The target was 7,8-dihydroneopterin aldolase from Piscirickettsiaceae.

Target sequence: MDWIHIEGIRAQCVIGVHDWEKQSPQPIEIDLNLGCDLSAAGQSDDLTQTLDYKAITDDVLAWAQASRFELIETLAETLCQQLLDRYPLAQSVKMKLMKPHAVPYVGNVGLSIERHRGE

Starting minibinder sequence: MTLAEFLESVRQMRERLPSTRLMLRQARRRARRARRSGRSTAADVAAAEDDVEWEAEYLELHKGGMRRYVKKNLAALRAQ

Modelled complex:
Amino acid sequence: MDWIHIEGIRAQCVIGVHDWEKQSPQPIEIDLNLGCDLSAAGQSDDLTQTLDYKAITDDVLAWAQASRFELIETLAETLCQQLLDRYPLAQSVKMKLMKPHAVPYVGNVGLSIERHRGE
Amino acid sequence: MTLAEFLESVRQMRERLPSTRLMLRQARRRARRARRSGRSTAADVAAAEDDVEWEAEYLELHKGGMRRYVKKNLAALRAQ
């Protein structure tokens, strides 16, 4: 399994269980690894044989910014499923999603999930 | 919503102010260090300055969210 890395995505997003968190967006940080067989693209130099990391980044930003979930678990799950749905070449998605302002004076809080096509 | 629930929410929002201000101060310190360092690339400096803008923007968003929350929920408590 070959992996495409998209690191350092930053979005402002309404997220959290507290009612007051619904009043304004807050930063989230996303790192992605997308599992895709890259051998064909590597041999052909053909863009259609790989994943468009710019388009993926734009979609993740748009989807996150439009979301209003309470749990980061739900946000991460939803984003991973949307990526698998829109990008048929992606066989797996690993996502690290961080909420740096979740707990006062804690540097960062978040999760990592991995989802596979057909699961 | 009860008054007690409202006051607890205000307490939580206020508690995040000094922590968020500290993160902004730390970002500013890193940006000053990057500008002065012989080891920093232009990209390193730009990234550090972007972090400052990112944290400053969030601090203002949080303060704005606090003002809206207070306004909305004081009006709702008065209507009870």

All structures and binding outcomes described here were predicted by computation, and none was measured.

The first variant carried the binder mutations Met23→Ile + Tyr69→Ile, and its predicted binding was reduced relative to the starting design. On helix 1, Ile23 lay against target His101 as methionine had. On helix 2, Tyr69 had covered target Asp19, Trp20 and Gln23, whereas isoleucine reached only the glutamine. The lost aromatic surface was a plausible cause, although the two mutations were not separated. The starting design remained the current lead.

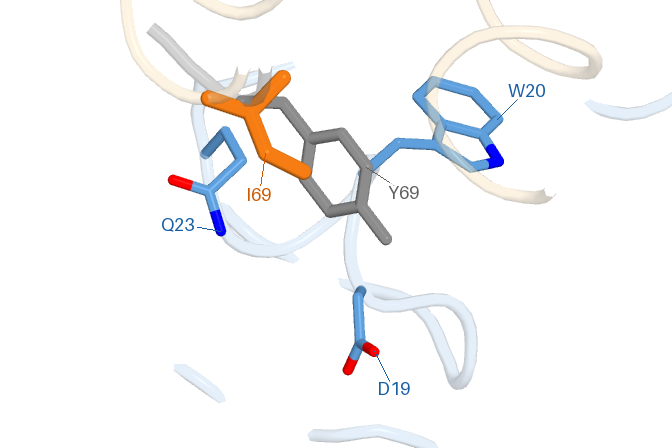
Tyr69→Ile is shown with the old side chain in gray, the new one in orange, and target Asp19, Trp20 and Gln23 in blue. In every panel, a dashed line is a polar contact in that particular model; the description keeps to bonds found in a majority of the models.

With Met13→Thr + Asp50→Trp, predicted affinity was much lower. Thr13 still touched target Trp20, and Trp50 leaned on target Arg10, which the aspartate had only grazed. However, binder Gln12 lost its hold on target Trp20, including a hydrogen bond. A short, branched threonine may have supported this part of helix 1 less well than methionine, and removing a negative charge near the arginine may also have been costly.

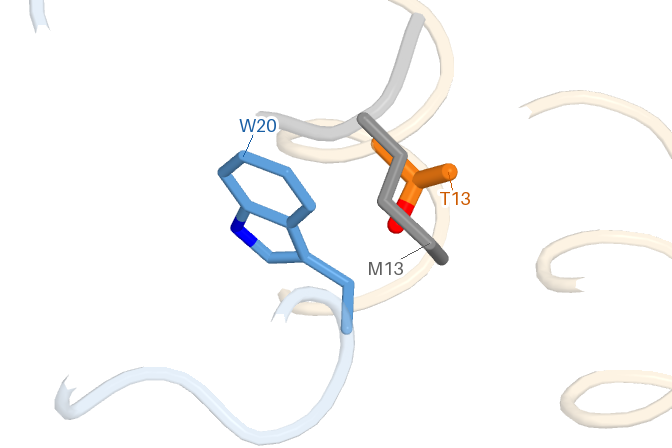
Met13→Thr is shown beside target Trp20.

Met23→Tyr + Glu55→Leu was expected to hurt binding severely. Tyr23 kept the contact with target His101 and spread along the target loop from Tyr105 to Gly107, hydrogen bonding to its backbone. Leu55 touched target His101 but could not replace the glutamate's hydrogen bond to it. Elsewhere, binder Tyr58 left target Gln26, and binder Arg68 released the backbone of target Gln23. The added loop contacts thus came with losses across the interface.

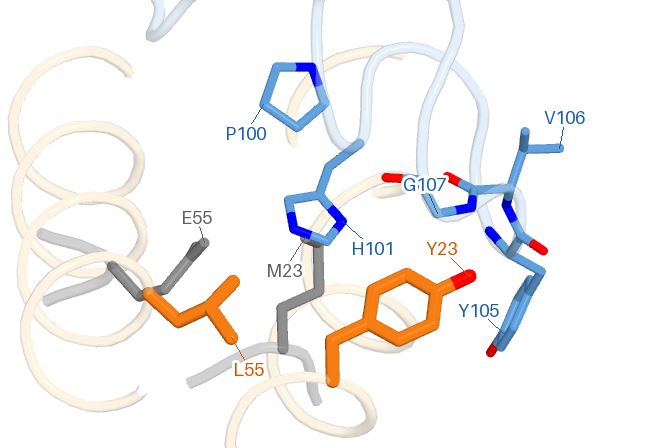
Met23→Tyr + Glu55→Leu is shown with target Pro100, His101, Tyr105, Val106 and Gly107.

Tyr69→Leu, made alone, lowered predicted affinity. Like isoleucine before it, leucine retained target Gln23 but gave up target Asp19 and Trp20. This variant isolated position 69 and suggested that hydrophobicity was not enough there: the length and flat face of tyrosine appeared necessary to span this helical patch of the target.

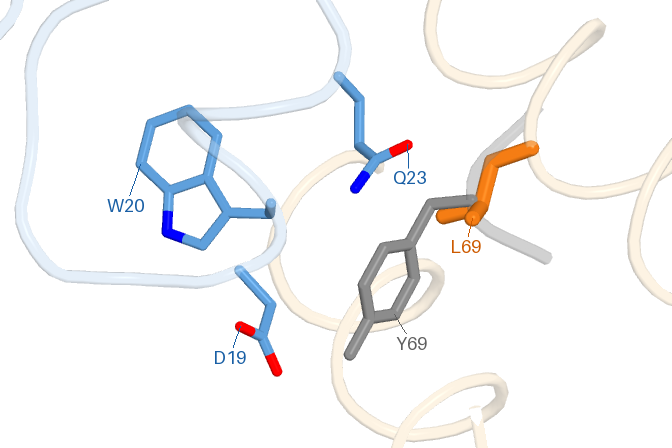
Tyr69→Leu is shown against target Asp19, Trp20 and Gln23.

Predicted binding was greatly reduced by Gln12→Trp + Leu61→Gln. Binder Trp12 still rested against target Trp20, but without the glutamine's hydrogen bond. Position 61 stayed at the fringe of target Gln12, Ser24 and Pro25. These modest changes did not explain so large a drop, nor show which mutation was responsible.

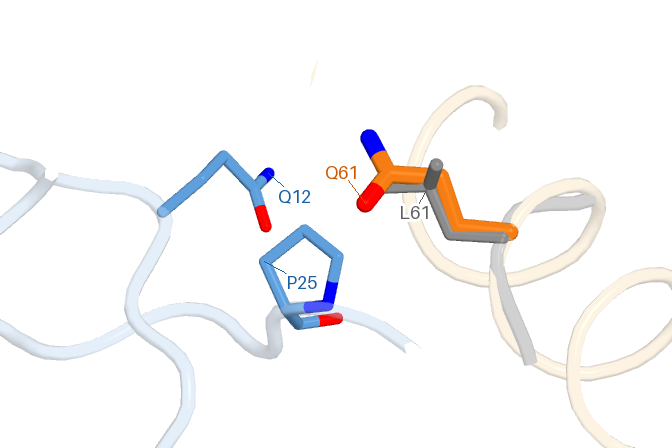
Leu61→Gln is shown near target Gln12 and Pro25.

Met23→Lys improved predicted binding. Lysine preserved methionine's contact with target His101 and added a hydrogen bond to the backbone of target Gly107. The benefit probably reflected its two-part structure, with a flexible hydrocarbon stem that can lie along a ring and a terminal amine that can donate to a loop carbonyl. This variant became the current lead, and Lys23 was carried forward.

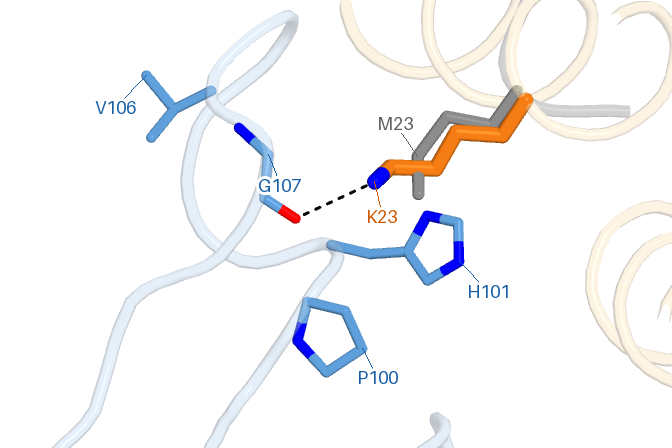
Met23→Lys is shown with target Pro100, His101, Val106 and Gly107.

When Gln12→Met + His62→Phe was added, predicted affinity was higher. Met12 gave up the hydrogen bond to target Trp20 but stayed against its ring and also reached target His18. Phe62 met the same tryptophan that histidine had. Binder Arg16 shifted away from target Ala102 and Pro104, forming a salt bridge with target Glu21 and hydrogen bonds to target Gln26 and the His101 backbone. A more nonpolar setting for the tryptophan may explain the gain, but neither mutation could be credited alone. Both joined Lys23 in the current lead.

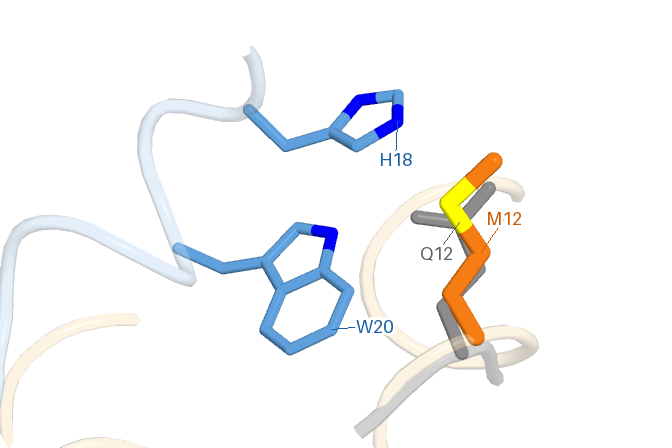
Gln12→Met is shown beside target His18 and Trp20.

The variant Ser9→Asn + Tyr58→Leu showed reduced predicted binding. Asn9 kept serine's contact with target Trp20 and added a hydrogen bond to its backbone. Leu58 remained on target Pro27 and His101 but exchanged target Gln26 for target Gln12. Binder Arg16 lost its links to target Glu21 and Gln26, and binder Thr20 moved off target His101. With gains and losses so mixed, no single cause stood out.

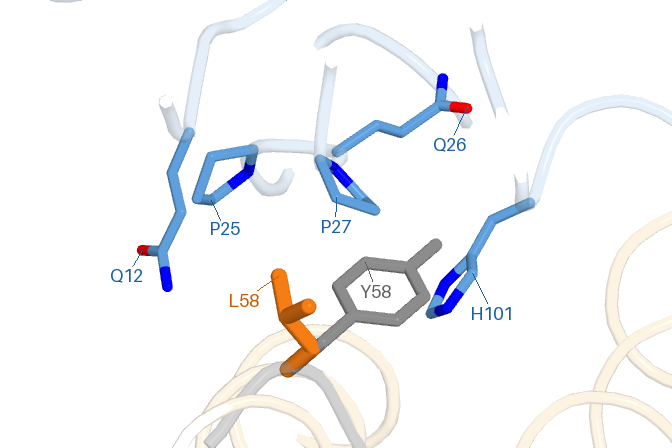
Tyr58→Leu is shown among target Gln12, Pro25, Gln26, Pro27 and His101.

Asp51→Leu + Arg68→Phe was expected to hurt binding. Asp51 had formed a salt bridge with target Arg10, and Arg68 had hydrogen bonded to the backbone of target Gln23. Their nonpolar replacements could do neither and scarcely reached those partners. Helix 2 had apparently surrendered polar anchors without gaining useful packing in return.

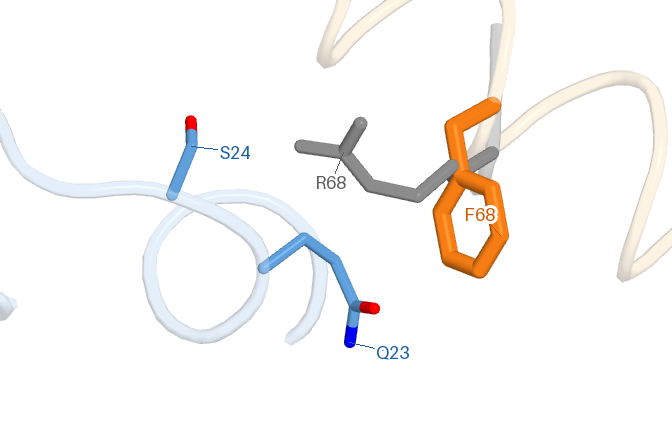
Arg68→Phe is shown near target Gln23 and Ser24.

Leu61→Phe left predicted binding essentially unchanged. The larger ring settled against target Gln12 and Pro25, which leucine had only brushed. Extra contact at this edge of the site brought no evident advantage, and the current lead kept Leu61.

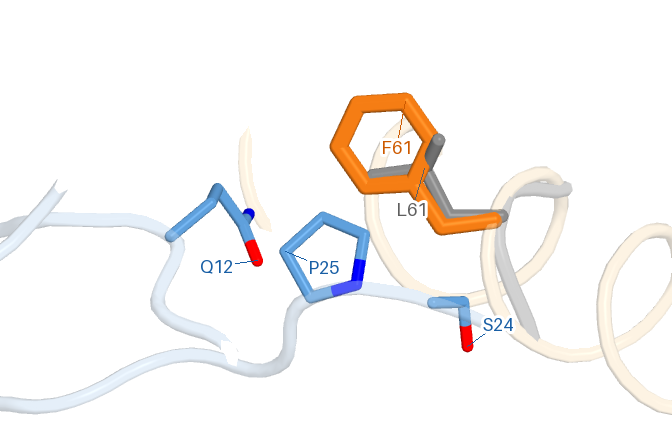
Leu61→Phe is shown with target Gln12, Ser24 and Pro25.

For Ser9→Trp + Phe62→Ile, predicted affinity was far lower. Trp9 retained target Trp20 and extended to target Gln23 and Ser24, hydrogen bonding to the latter. Ile62, however, made no stable contact with the target, and binder Tyr69 also lost target Trp20. The aromatic residues of helix 2 no longer enclosed the tryptophan, perhaps because isoleucine was too short or because the bulky Trp9 altered the fit.

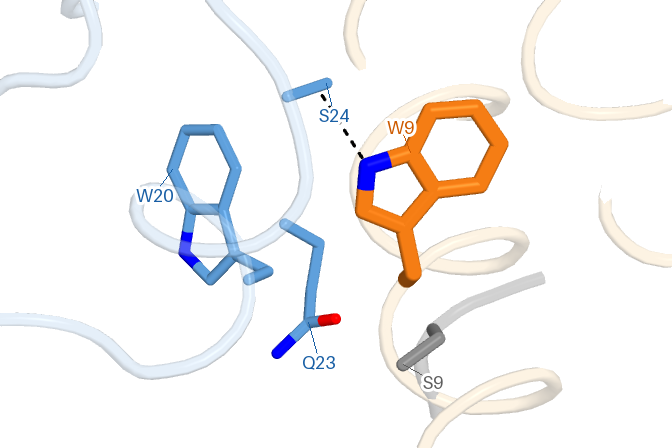
Ser9→Trp is shown with target Trp20, Gln23 and Ser24, with the old binder superimposed on the new pose.

Glu55→Gln + Tyr69→Arg sharply reduced predicted binding. Gln55 preserved the hydrogen bond to target His101, though without a negative charge. Arg69 kept target Asp19 and Gln23 and gained a salt bridge to the aspartate, but lost target Trp20. Every replacement of Tyr69 had now shed that contact and fared worse, which pointed to its importance, although a contribution from Gln55 could not be excluded.

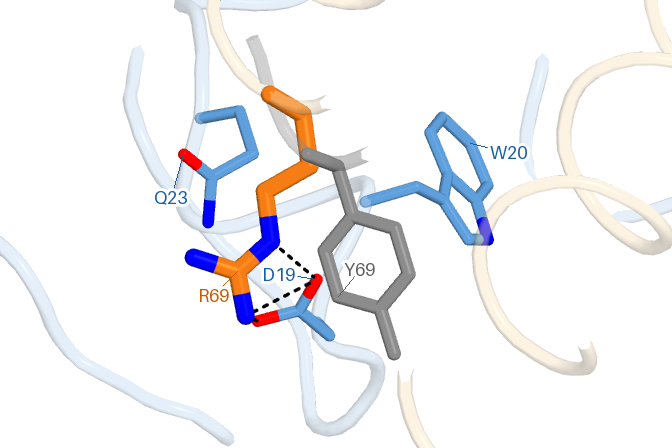
Tyr69→Arg is shown against target Asp19, Trp20 and Gln23.

Predicted affinity was about the same after Lys23→Arg. Arginine maintained the contact with target His101 and the bond to the target Gly107 backbone, and it added bonds to the backbone of target Pro100 and Val106. Either long, positively charged donor seemed to suit this loop, with no clear reward for further hydrogen bonds. Lys23 was retained.

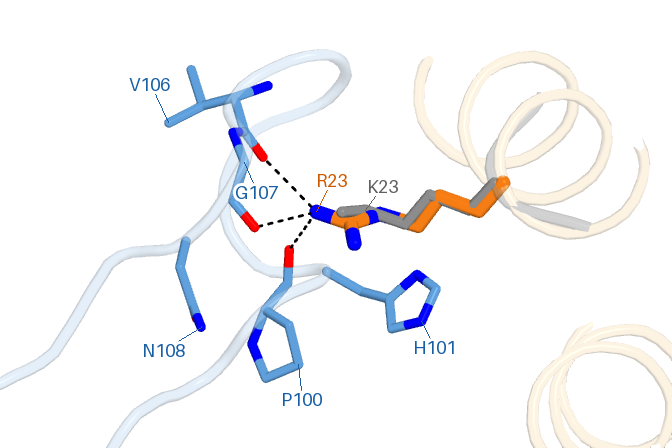
Lys23→Arg is shown with target Pro100, His101, Val106, Gly107 and Asn108.

Met13→Tyr + Ser19→Met was expected to hurt binding greatly. Tyr13 stayed on target Trp20 and bonded to its backbone. Ser19 had fitted against target Pro104 and Tyr105, hydrogen bonding to the backbone of the latter; Met19 touched target His101 and Tyr105 but lost both the proline and that bond. Binder Ser9 also left target Trp20. A small hydroxyl side chain may fit best at position 19, although both variants that replaced Met13 had fared very poorly, so either site could have been responsible.

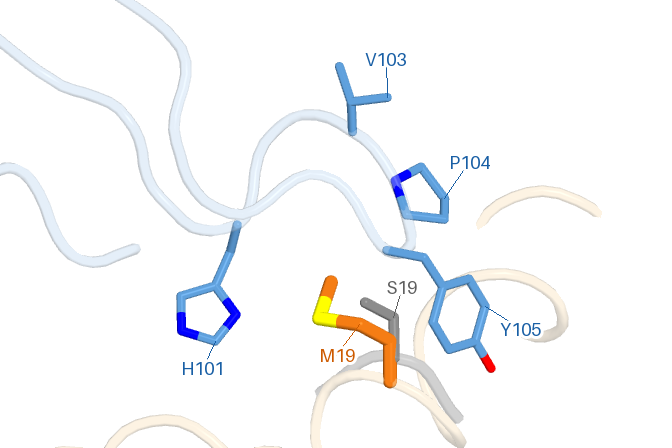
Ser19→Met is shown beside target His101, Val103, Pro104 and Tyr105.

The pair Met12→Val + Glu15→Ser gave lower predicted affinity. Valine still met target Trp20 but fell short of target His18, and Ser15 lost the glutamate's glancing contact with target Pro104 and Tyr105. Binder Ser9 again left target Trp20, while binder Arg16 parted from target Glu21 and Gln26. Since Glu15 had been peripheral, shortening residue 12 was the likelier, though unproven, cause.

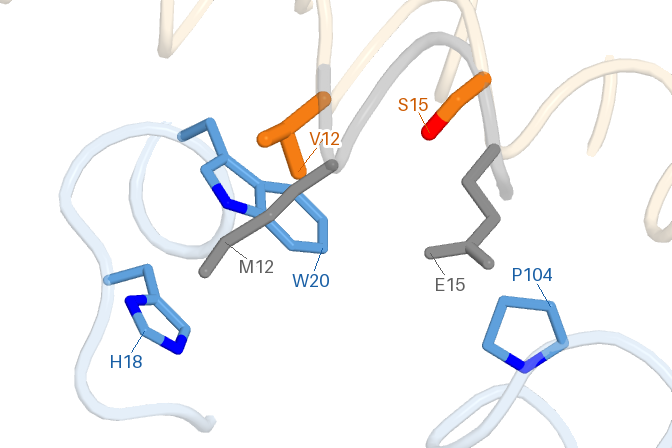
Met12→Val + Glu15→Ser is shown with target His18, Trp20 and Pro104.

With Arg16→Gln + Tyr58→Leu, predicted binding was effectively unchanged. Gln16 kept only the hydrogen bond to the backbone of target His101, abandoning target Trp20, Glu21 and Gln26. Leu58 once more traded target Gln26 for target Gln12. The arginine's salt bridge therefore looked dispensable, and its loss in earlier variants was a weak explanation for their decline. The result also cast suspicion on Asn9 in the earlier Leu58 variant, unless Gln16 was compensating here. Neither mutation was kept.

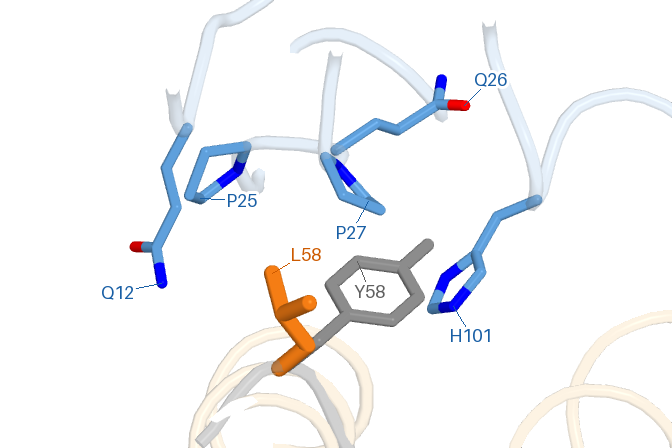
Tyr58→Leu is shown with target Gln12, Pro25, Gln26, Pro27 and His101.

Glu57→Asp was expected neither to help nor to hurt. Both side chains only skimmed target Gln12, so shortening this peripheral residue while preserving its charge presumably disturbed little. The current lead stayed as it was.

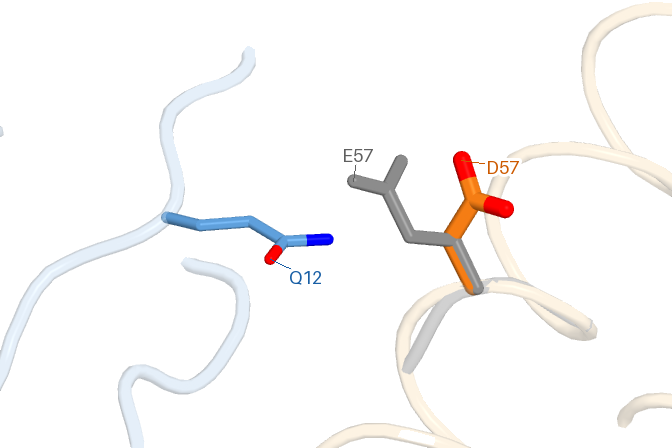
Glu57→Asp is shown near target Gln12.

Arg16→His + Tyr58→His made no appreciable difference to predicted affinity. His16 lost the links to target Glu21 and Gln26, but it touched target Trp20 and Pro104 and kept the bond to the target His101 backbone. His58 reproduced the tyrosine's contacts with target Gln26, Pro27 and His101. Histidine seemed an adequate substitute at both sites in this pairing, but the variant was not adopted.

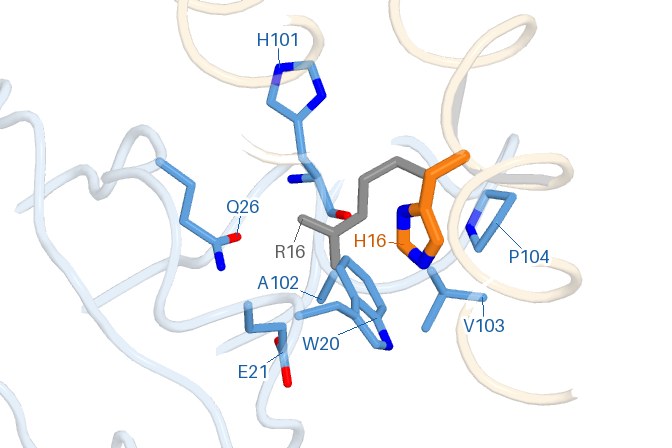
Arg16→His is shown among target Trp20, Glu21, Gln26 and His101 through Pro104.

The best design overall carried Gln12→Met + Met23→Lys + His62→Phe. Its predicted binding was greatly improved over that of the starting design, and its interface was modelled with confidence.

Final sequence: MTLAEFLESVRMMRERLPSTRLKLRQARRRARRARRSGRSTAADVAAAEDDVEWEAEYLELFKGGMRRYVKKNLAALRAQ

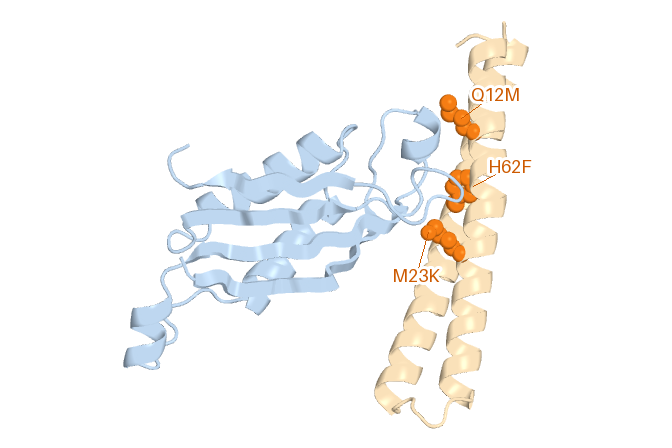
The whole final complex is shown with the target in pale blue, the binder in pale orange, and the side chains that differ from the start as orange spheres.

The predictions favored a binder that surrounded target Trp20 with nonpolar and aromatic side chains: Met12 and Met13 on helix 1, with a small Ser9 beside them, and Phe62 and Tyr69 on helix 2. Along the target loop from Pro100 to Gly107, they favored lysine or arginine at binder position 23, together with a small hydrogen-bonding residue at 19 and a side chain at 16 able to bond to the target His101 backbone. The best design also retained Asp51, Glu55 and Arg68 as polar partners for target Arg10, His101 and Gln23, respectively. Binder Trp54 lay across the target's strands but was never varied.

The evidence was clearest for binder positions 23 and 69, where single mutations changed the outcome, whereas 16, 57, 58 and 61 could accept substitutions without predicted gain or loss. The predictions argued against aliphatic residues at 69 and, less directly, against short branched residues at 12, 13 or 62, tryptophan at 9 or 12, and nonpolar replacements for the polar anchors. They favored keeping target Trp20 enclosed and the target loop's backbone engaged over simply adding contacts.